The target was the Cupin 2 conserved barrel domain-containing protein.

Target sequence: MAADAVQVAPDAYKVLFENDRVRLLEARLQPGATTAMHHHHDNLVYNLADGQAAFTDESGATVEVSLVAGSTMWSPAVDHSTHNTGSTEVRSLIFELKRPASN

Starting antibody Fv, numbered sequentially along each chain: VH: EVQLVQSGAEVKKPGESLKISCKGSGYTFTKYYIGWVRQMPGKGLEWMGIIDPSDSKTRYSPSFQGQVTISADKSITTAYLQWSSLKASDTAMYYCARLNSKLAHAMDHWGQGTLVTVSS VL: DIVMTQTPLSSPVTLGQPASISCRSSQSLVFIYDILTLYWLQQRPGQPPRLLIYEASKRFSGVPDRFSGSGAGTDFTLKISRVEAEDVGVYYCMQSRKHPLTFGGGTKVEIK

Folding the sequences together gives this model.
């Protein structure tokens, strides 16, 4: 499991809110920028702007996604790197769901 | 129009070297991976490896690692598959294909194939 | 490696009748944002393969609507609603979830 998104890519992810159940991140990624491999919890993304991004995991699998302002996207917990393949800033809200602590 | 045009059929003897080509046109060559696929006579498809033409980084199937070399020359939009010493078991049809990340790396366009025959 | 298993190996079909081809992967093909990294290729006799379906269910440009794909996780199906003479060939599933990329063994569709 890769290191946490905020630790690995602090220039791309800003914590807007956090408690023991959830974490809300604002994601900003300038055109052409790439993050190193990092981890997100289970998450729901709300896109703030139109954009294009490629997502790559440790196996090298890559998908390029058109980001539509106002759209939402769900992902289980994931390790990935992110690359802005568009000409505008990628802007999204990422709502991460934390797992309850094990007993 | 996206096209991948491969070099012509080859007849070779065991031990000879060979380099076959795949020229891409109608798209920005460096934005897509090129993969190579072998099809032995009467058999299915086997992925051999891929190259990112922008930086020449490759990934090989374990079955083909060390058996072939994949390369590219982005200045002439061409990918290559190369053997230093051919074996009779290399007799097959070889295809190049473009991987499209917007289609989750589907091989969306294929070359016409290069038949390689290796016989003593 | 992710093993891709296709059934049947051969599917003889009467013209105008449906055909159904199954592909099963040894691991989930779900990637980020629920994208299914499963593809279907058609290889007509003497021709290179061509892409039919990507992301398990999306038809590639120029592919007739009689071809449809479905599935989730590890179990996928390609259907041809009414087989035409031009549909004769071998159909392969392929995954790109993990390297190395792997193909199913193929299913031969033929007219009986």
């Amino acid at each position: 499991m890769a290191a946490d998104a905020v630790q690995v890519a602090p220039d791309a992810y800003k914590v807007l809110f956090e408690n023991d159940r959830v974490r809300l991140l604002e994601a900003r990624l300038q055109p052409g920028a790439t993050t190193a491999m990092h981890h997100h919890h289970d998450n729901l993304v709300y896109n703030l702007a139109d954009g294009q991004a490629a997502f790559t995991d440790e196996s090298g699998a890559t998908v390029e996604v058109s980001l539509v302002a106002g759209s939402t996207m769900w992902s289980p917990a994931v390790d990935h790197s992110t690359h802005n393949t568009g000409s505008t800033e990628v802007r999204s809200l990422i709502f991460e769901l934390k797992r309850p602590a094990s007993n | 129009e996206v096209q991948l045009v491969q070099s012509g059929a080859e007849v070779k003897k065991p031990g000879e070297s060979l380099k076959i080509s795949c020229k891409g046109s109608g798209y920005t060559f460096t934005k897509y991976y090129i993969g190579w696929v072998r099809q032995m006579p009467g058999k299915g498809l086997e992925w051999m490896g891929i190259i990112d033409p922008s930086d020449s980084k490759t990934r090989y199937s374990p079955s083909f690692q060390g058996q072939v070399t994949i390369s590219a020359d982005k200045s002439i939009t061409t990918a290559y598959l190369q053997w230093s010493s051919l074996k009779a078991s290399d007799t097959a049809m070889y295809y190049c294909a473009r991987l499209n990340s917007k289609l989750a790396h589907a091989m969306d366009h294929w070359g016409q194939g290069t038949l390689v025959t290796v016989s003593s | 490696d992710i093993v891709m298993t296709q059934t049947p190996l051969s599917s003889p079909v009467t013209l105008g009748q449906p055909a159904s081809i199954s592909c099963r992967s040894s691991q989930s093909l779900v990637f980020i944002y629920d994208i299914l990294t499963l593809y279907w290729l058609q290889q007509r006799p003497g021709q290179p393969p061509r892409l039919l379906i990507y992301e398990a269910s999306k038809r590639f440009s120029g592919v007739p609507d009689r071809f449809s794909g479905s599935g989730a996780g590890t179990d996928f199906t390609l259907k041809i609603s009414r087989v035409e003479a031009e549909d004769v060939g071998v159909y392969y599933c392929m995954q790109s979830r993990k390297h190395p990329l792997t193909f199913g063994g193929g299913t031969k569709v033929e007219i009986k």

All structures and effects on binding described here were computed predictions, not laboratory measurements.

## Design 1: light-chain R97→Q

Light-chain R97, in CDR-L3, formed a salt bridge with target D57. The binder was modified through R97→Q, and its predicted affinity fell sharply. The variant could not be placed reliably on the target, so loss of the charge pair was only a plausible cause.

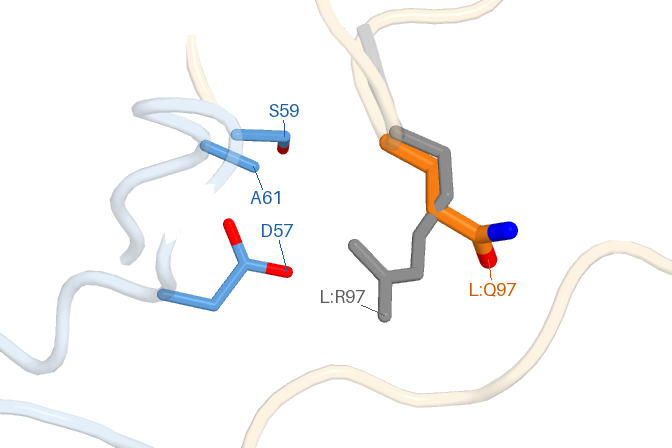
Light-chain R97→Q overlaid on the earlier pose, with the old side chain gray, the new one orange, and target D57, S59 and A61 blue. Each close-up shows one of several predicted models, with close polar atoms joined by dashes; the description keeps to bonds found in a majority of the models.

## Design 2: heavy-chain H105→E

Heavy-chain H105, in CDR-H3, rested against target T62. Compared with the parent sequence, the H105→E variant ranked higher for predicted binding and was carried forward. Glutamate contacted target A61 and T62 and hydrogen-bonded to the T62 backbone, probably anchoring the loop to that strand.

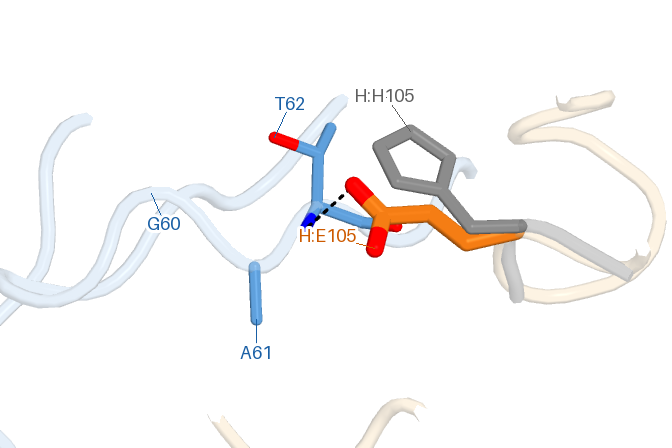
Heavy-chain H105→E with target G60, A61 and T62.

## Design 3: heavy-chain S101→F

Heavy-chain S101, in CDR-H3, hydrogen-bonded to target E64 through both backbone and side chain. Under S101→F, modelled affinity went up, and the substitution was kept. Phenylalanine preserved the backbone bond and lay against target T62, while light-chain Y33 gained contact with target W74. The added packing apparently outweighed the lost hydroxyl bond.

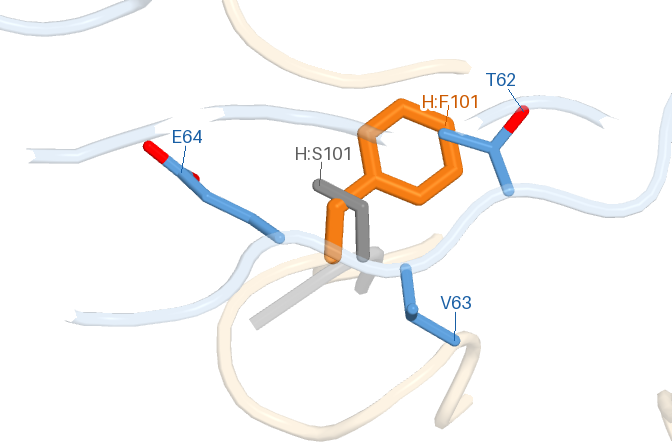
Heavy-chain S101→F with target T62, V63 and E64.

## Design 4: light-chain H99→T

Light-chain H99, in CDR-L3, lay along target S59, G60 and A61 and hydrogen-bonded to S59. Following H99→T, the binder was predicted to bind far more weakly. Threonine only grazed S59, suggesting that it was too short to replace the ring.

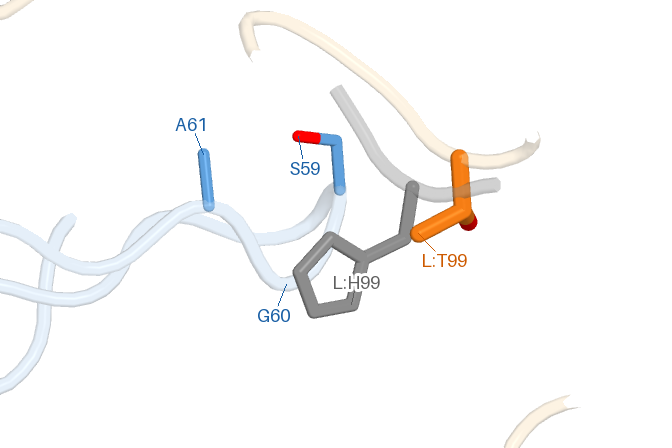
Light-chain H99→T with target S59, G60 and A61.

## Design 5: light-chain Y33→Q

Light-chain Y33, in CDR-L1, nestled among target V45, F55, V65, M73, W74 and S75. The Y33→Q substitution was made, and computed affinity fell steeply. Of those contacts, glutamine retained only M73. This largely hydrophobic patch probably needed more nonpolar surface than glutamine offered.

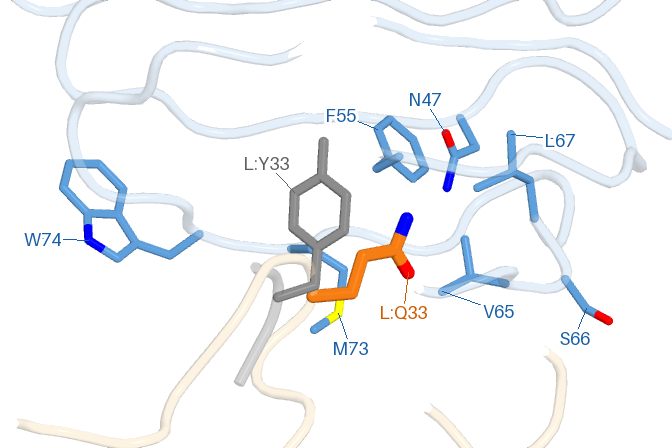
Light-chain Y33→Q with target residues including F55, V65, M73 and W74.

## Design 6: light-chain K98→R

Light-chain K98, in CDR-L3, only brushed target D57, S59 and A61. Against the parent sequence, K98→R ranked about equally for predicted binding and was not kept. Arginine formed salt bridges with target D57 and E58, but light-chain H99 lost its hydrogen bond to the target S59 backbone, perhaps cancelling the gain.

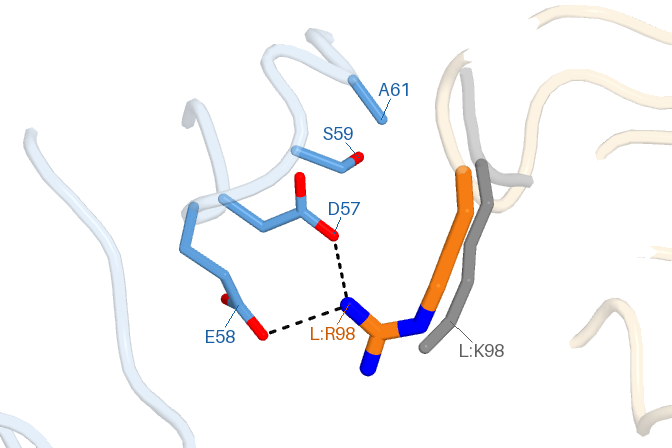
Light-chain K98→R with target D57, E58, S59 and A61.

## Design 7: heavy-chain F101→V

Heavy-chain F101 contacted target T62 and shared a backbone hydrogen bond with target E64. Under F101→V, predicted affinity went down. Valine kept both interactions while others shifted elsewhere, so the contacts gave no clear explanation. The larger ring may have buried more surface.

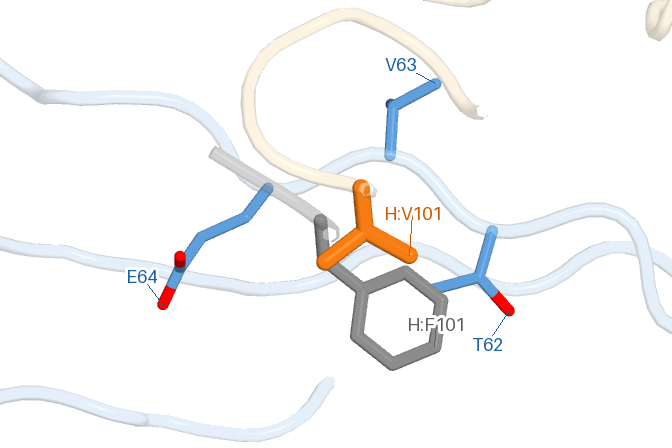
Heavy-chain F101→V with target T62, V63 and E64.

## Design 8: light-chain H99→G

Light-chain H99→G removed the side chain that lay along target S59 to A61. Following this substitution, the binder was expected to bind much more weakly. Glycine made no lasting contact, and heavy-chain R59 and E105 lost packing on the same stretch, suggesting that histidine also supported its neighbours.

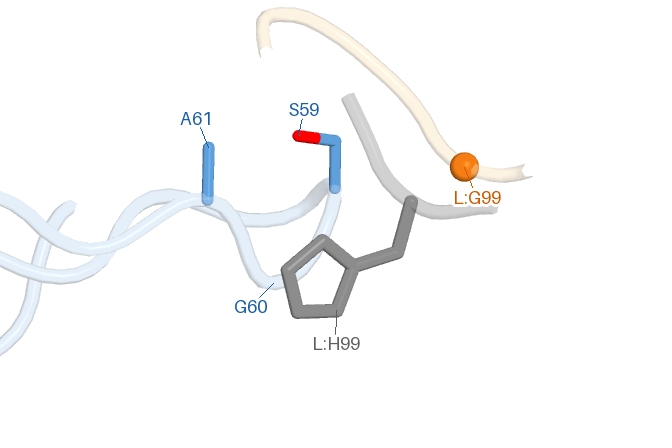
Light-chain H99→G with target S59, G60 and A61.

## Design 9: light-chain H99→L

Light-chain H99 offered target S59 both packing and hydrogen bonds. The binder was altered through H99→L, and its modelled affinity dropped sharply. No dependable bound arrangement emerged, leaving no contacts to explain the result.

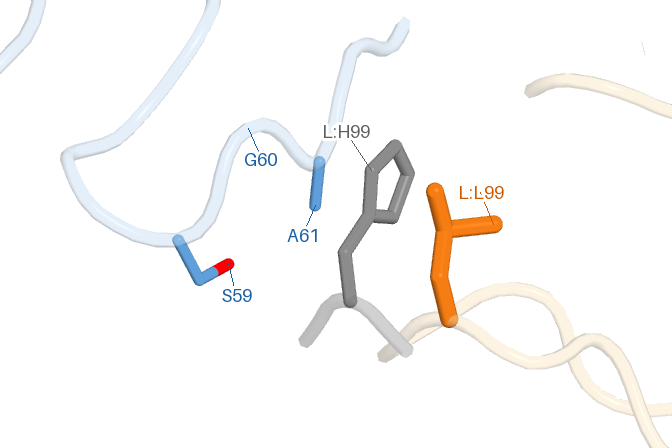
Light-chain H99→L with target S59, G60 and A61.

## Design 10: light-chain K98→V

Light-chain K98 sat at the fringe of target D57, S59 and A61. Benchmarked against the parent sequence, K98→V ranked about level for predicted binding and was not adopted. Valine skimmed S59 and A61. Since lysine, arginine and valine fared alike, charge here seemed to matter little.

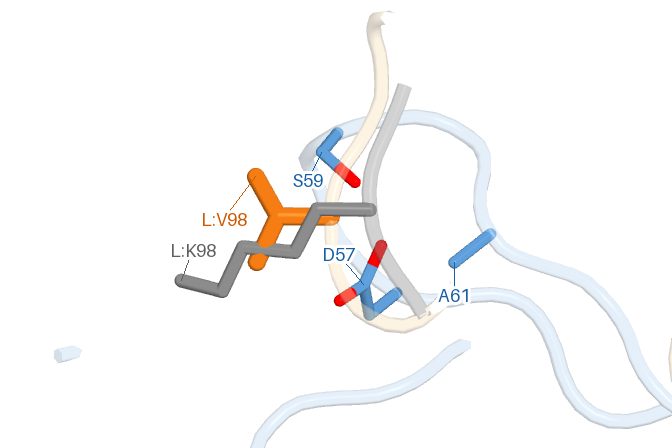
Light-chain K98→V with target D57, S59 and A61.

## Design 11: light-chain Y33→R

Light-chain Y33 covered the patch around target V45, F55, V65 and M73. Under Y33→R, computed affinity went down. Arginine still reached those residues and added hydrogen bonds to target W74 and S75. Its long side chain may have partly mimicked tyrosine, at the cost of putting a charge in nonpolar surroundings.

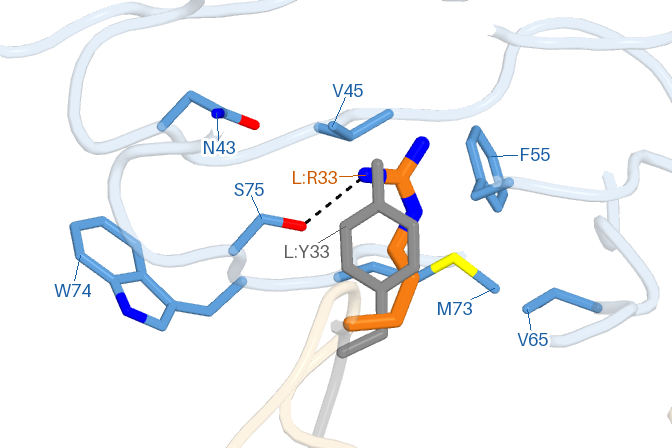
Light-chain Y33→R with target residues including V45, F55, M73, W74 and S75.

## Design 12: light-chain I32→E

Light-chain I32, in CDR-L1, leaned on target F55. Following I32→E, the binder was predicted to bind more strongly, and this design became the parent sequence. Glutamate kept the F55 contact and both touched and hydrogen-bonded to target H80, a likely source of the gain. Other contacts also shifted, including a new backbone bond between light-chain Y33 and target W74.

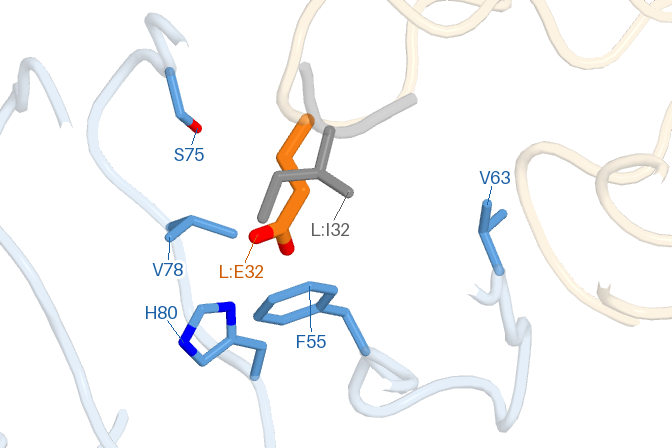
Light-chain I32→E with target residues including F55, V78 and H80.

## Design 13: light-chain R97→L

Light-chain R97 still paired with target D57. Set against the new parent sequence, R97→L ranked lower for predicted binding. Leucine scarcely reached D57, and light-chain K98 took over the salt bridge. Together with the glutamine result, this suggested that the positive charge served best at position 97.

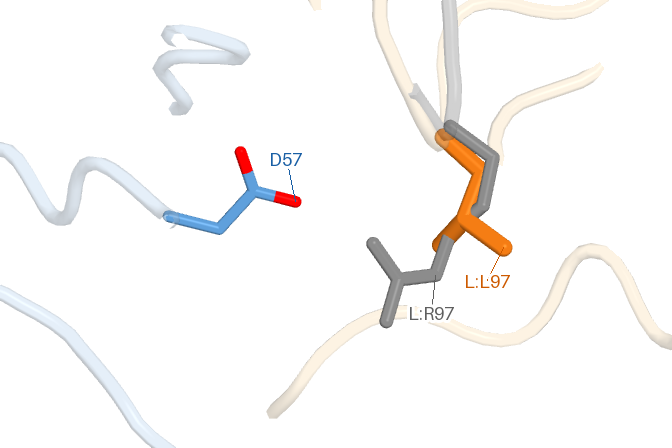
Light-chain R97→L with target D57.

## Design 14: light-chain H99→L

In the parent sequence carrying light-chain E32, light-chain H99 still spanned target S59 to A61. Under H99→L, modelled affinity went down steeply. Leucine kept the backbone bond to S59 and contact with S59 and G60, but not A61. That modest change did not fully explain the drop, though histidine's flat, polar ring may have fitted better.

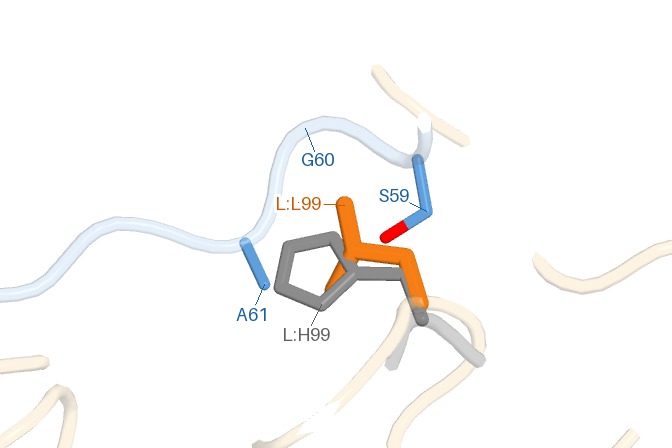
Light-chain H99→L with target S59, G60 and A61.

## Design 15: light-chain D34→W

Light-chain D34, in CDR-L1, made only glancing contact with target W74. Following D34→W, the binder was expected to bind more weakly. Tryptophan settled against W74 with no contacts lost elsewhere, which left the decline unexplained.

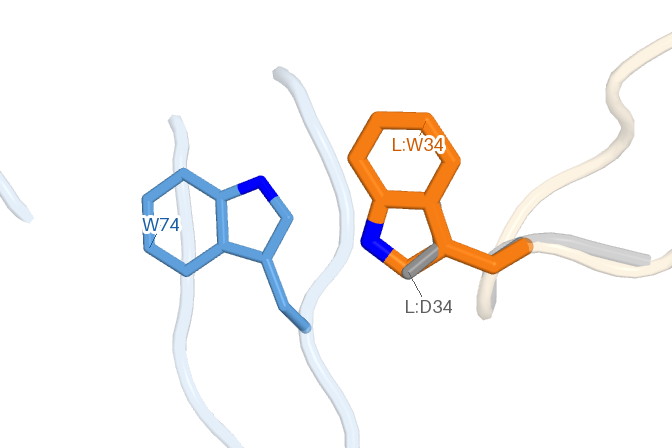
Light-chain D34→W with target W74.

## Design 16: heavy-chain A104→Y

Heavy-chain A104, in CDR-H3, lightly brushed target T62 and V63. The binder was modified through A104→Y, and its predicted affinity fell. Tyrosine packed against V63, but heavy-chain E105 lost its bond to the T62 backbone and light-chain F31 left target F55. The extra bulk probably displaced these neighbours.

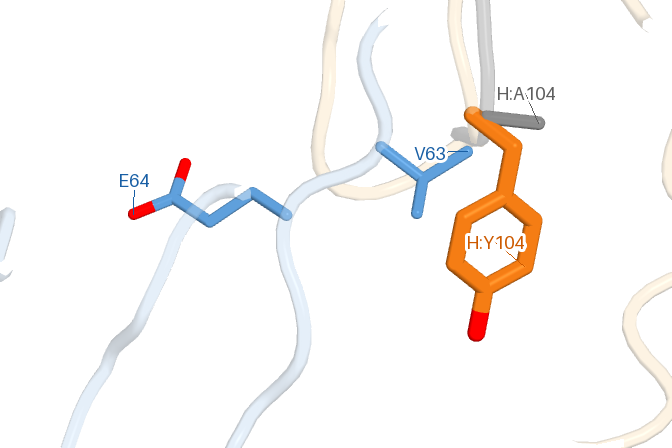
Heavy-chain A104→Y with target V63 and E64.

## Design 17: light-chain E32→L

Light-chain E32 touched target F55 and H80 and hydrogen-bonded to the latter. Compared with the parent sequence, E32→L ranked lower for computed binding. Leucine, like isoleucine in the earlier parent sequence, contacted only F55, supporting the idea that H80 favored a polar partner.

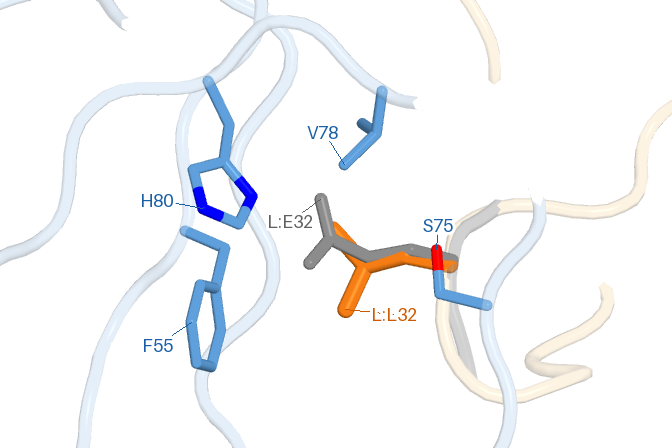
Light-chain E32→L with target F55, S75, V78 and H80.

## Design 18: heavy-chain E105→V

Heavy-chain E105 lay against target A61 and T62 and bonded to the T62 backbone. Under E105→V, predicted affinity dropped greatly. Valine retained only the T62 packing. Heavy-chain R59 also lost its bond to target S59, and heavy-chain K102 its polar links to target Q52 and E64, so glutamate may have steadied a wider network.

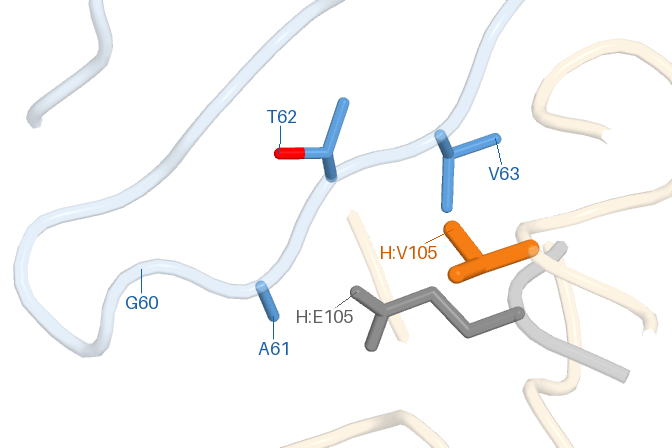
Heavy-chain E105→V with target G60, A61, T62 and V63.

## What the predictions favored

The best design combined heavy-chain H105→E and S101→F with light-chain I32→E, and its predicted binding was far better than that of the starting antibody.

Its sequence: VH: EVQLVQSGAEVKKPGESLKISCKGSGYTFTKYYIGWVRQMPGKGLEWMGIIDPSDSKTRYSPSFQGQVTISADKSITTAYLQWSSLKASDTAMYYCARLNFKLAEAMDHWGQGTLVTVSS VL: DIVMTQTPLSSPVTLGQPASISCRSSQSLVFEYDILTLYWLQQRPGQPPRLLIYEASKRFSGVPDRFSGSGAGTDFTLKISRVEAEDVGVYYCMQSRKHPLTFGGGTKVEIK

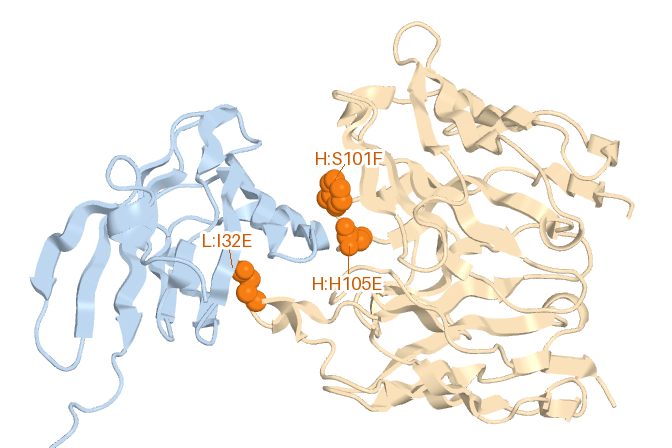
The final complex, with the target pale blue, the binder pale orange and the substituted side chains as orange spheres.

On the light chain, the predictions favored an aromatic Y33 on the target's hydrophobic patch around F55 and M73, a hydrogen-bonding E32 beside target H80, a positive R97 opposite target D57, and the H99 ring along target S59 to A61. On the heavy chain, they favored an aromatic F101 against target T62 and a hydrogen-bond acceptor, E105, reaching the T62 backbone.

Light-chain position 98 tolerated both substitutions tried. The predictions argued against replacing light-chain H99 or Y33, neutralizing light-chain R97, exchanging either new glutamate for an aliphatic residue, or placing large aromatics at light-chain position 34 or heavy-chain position 104, where added contact came with weaker predicted binding.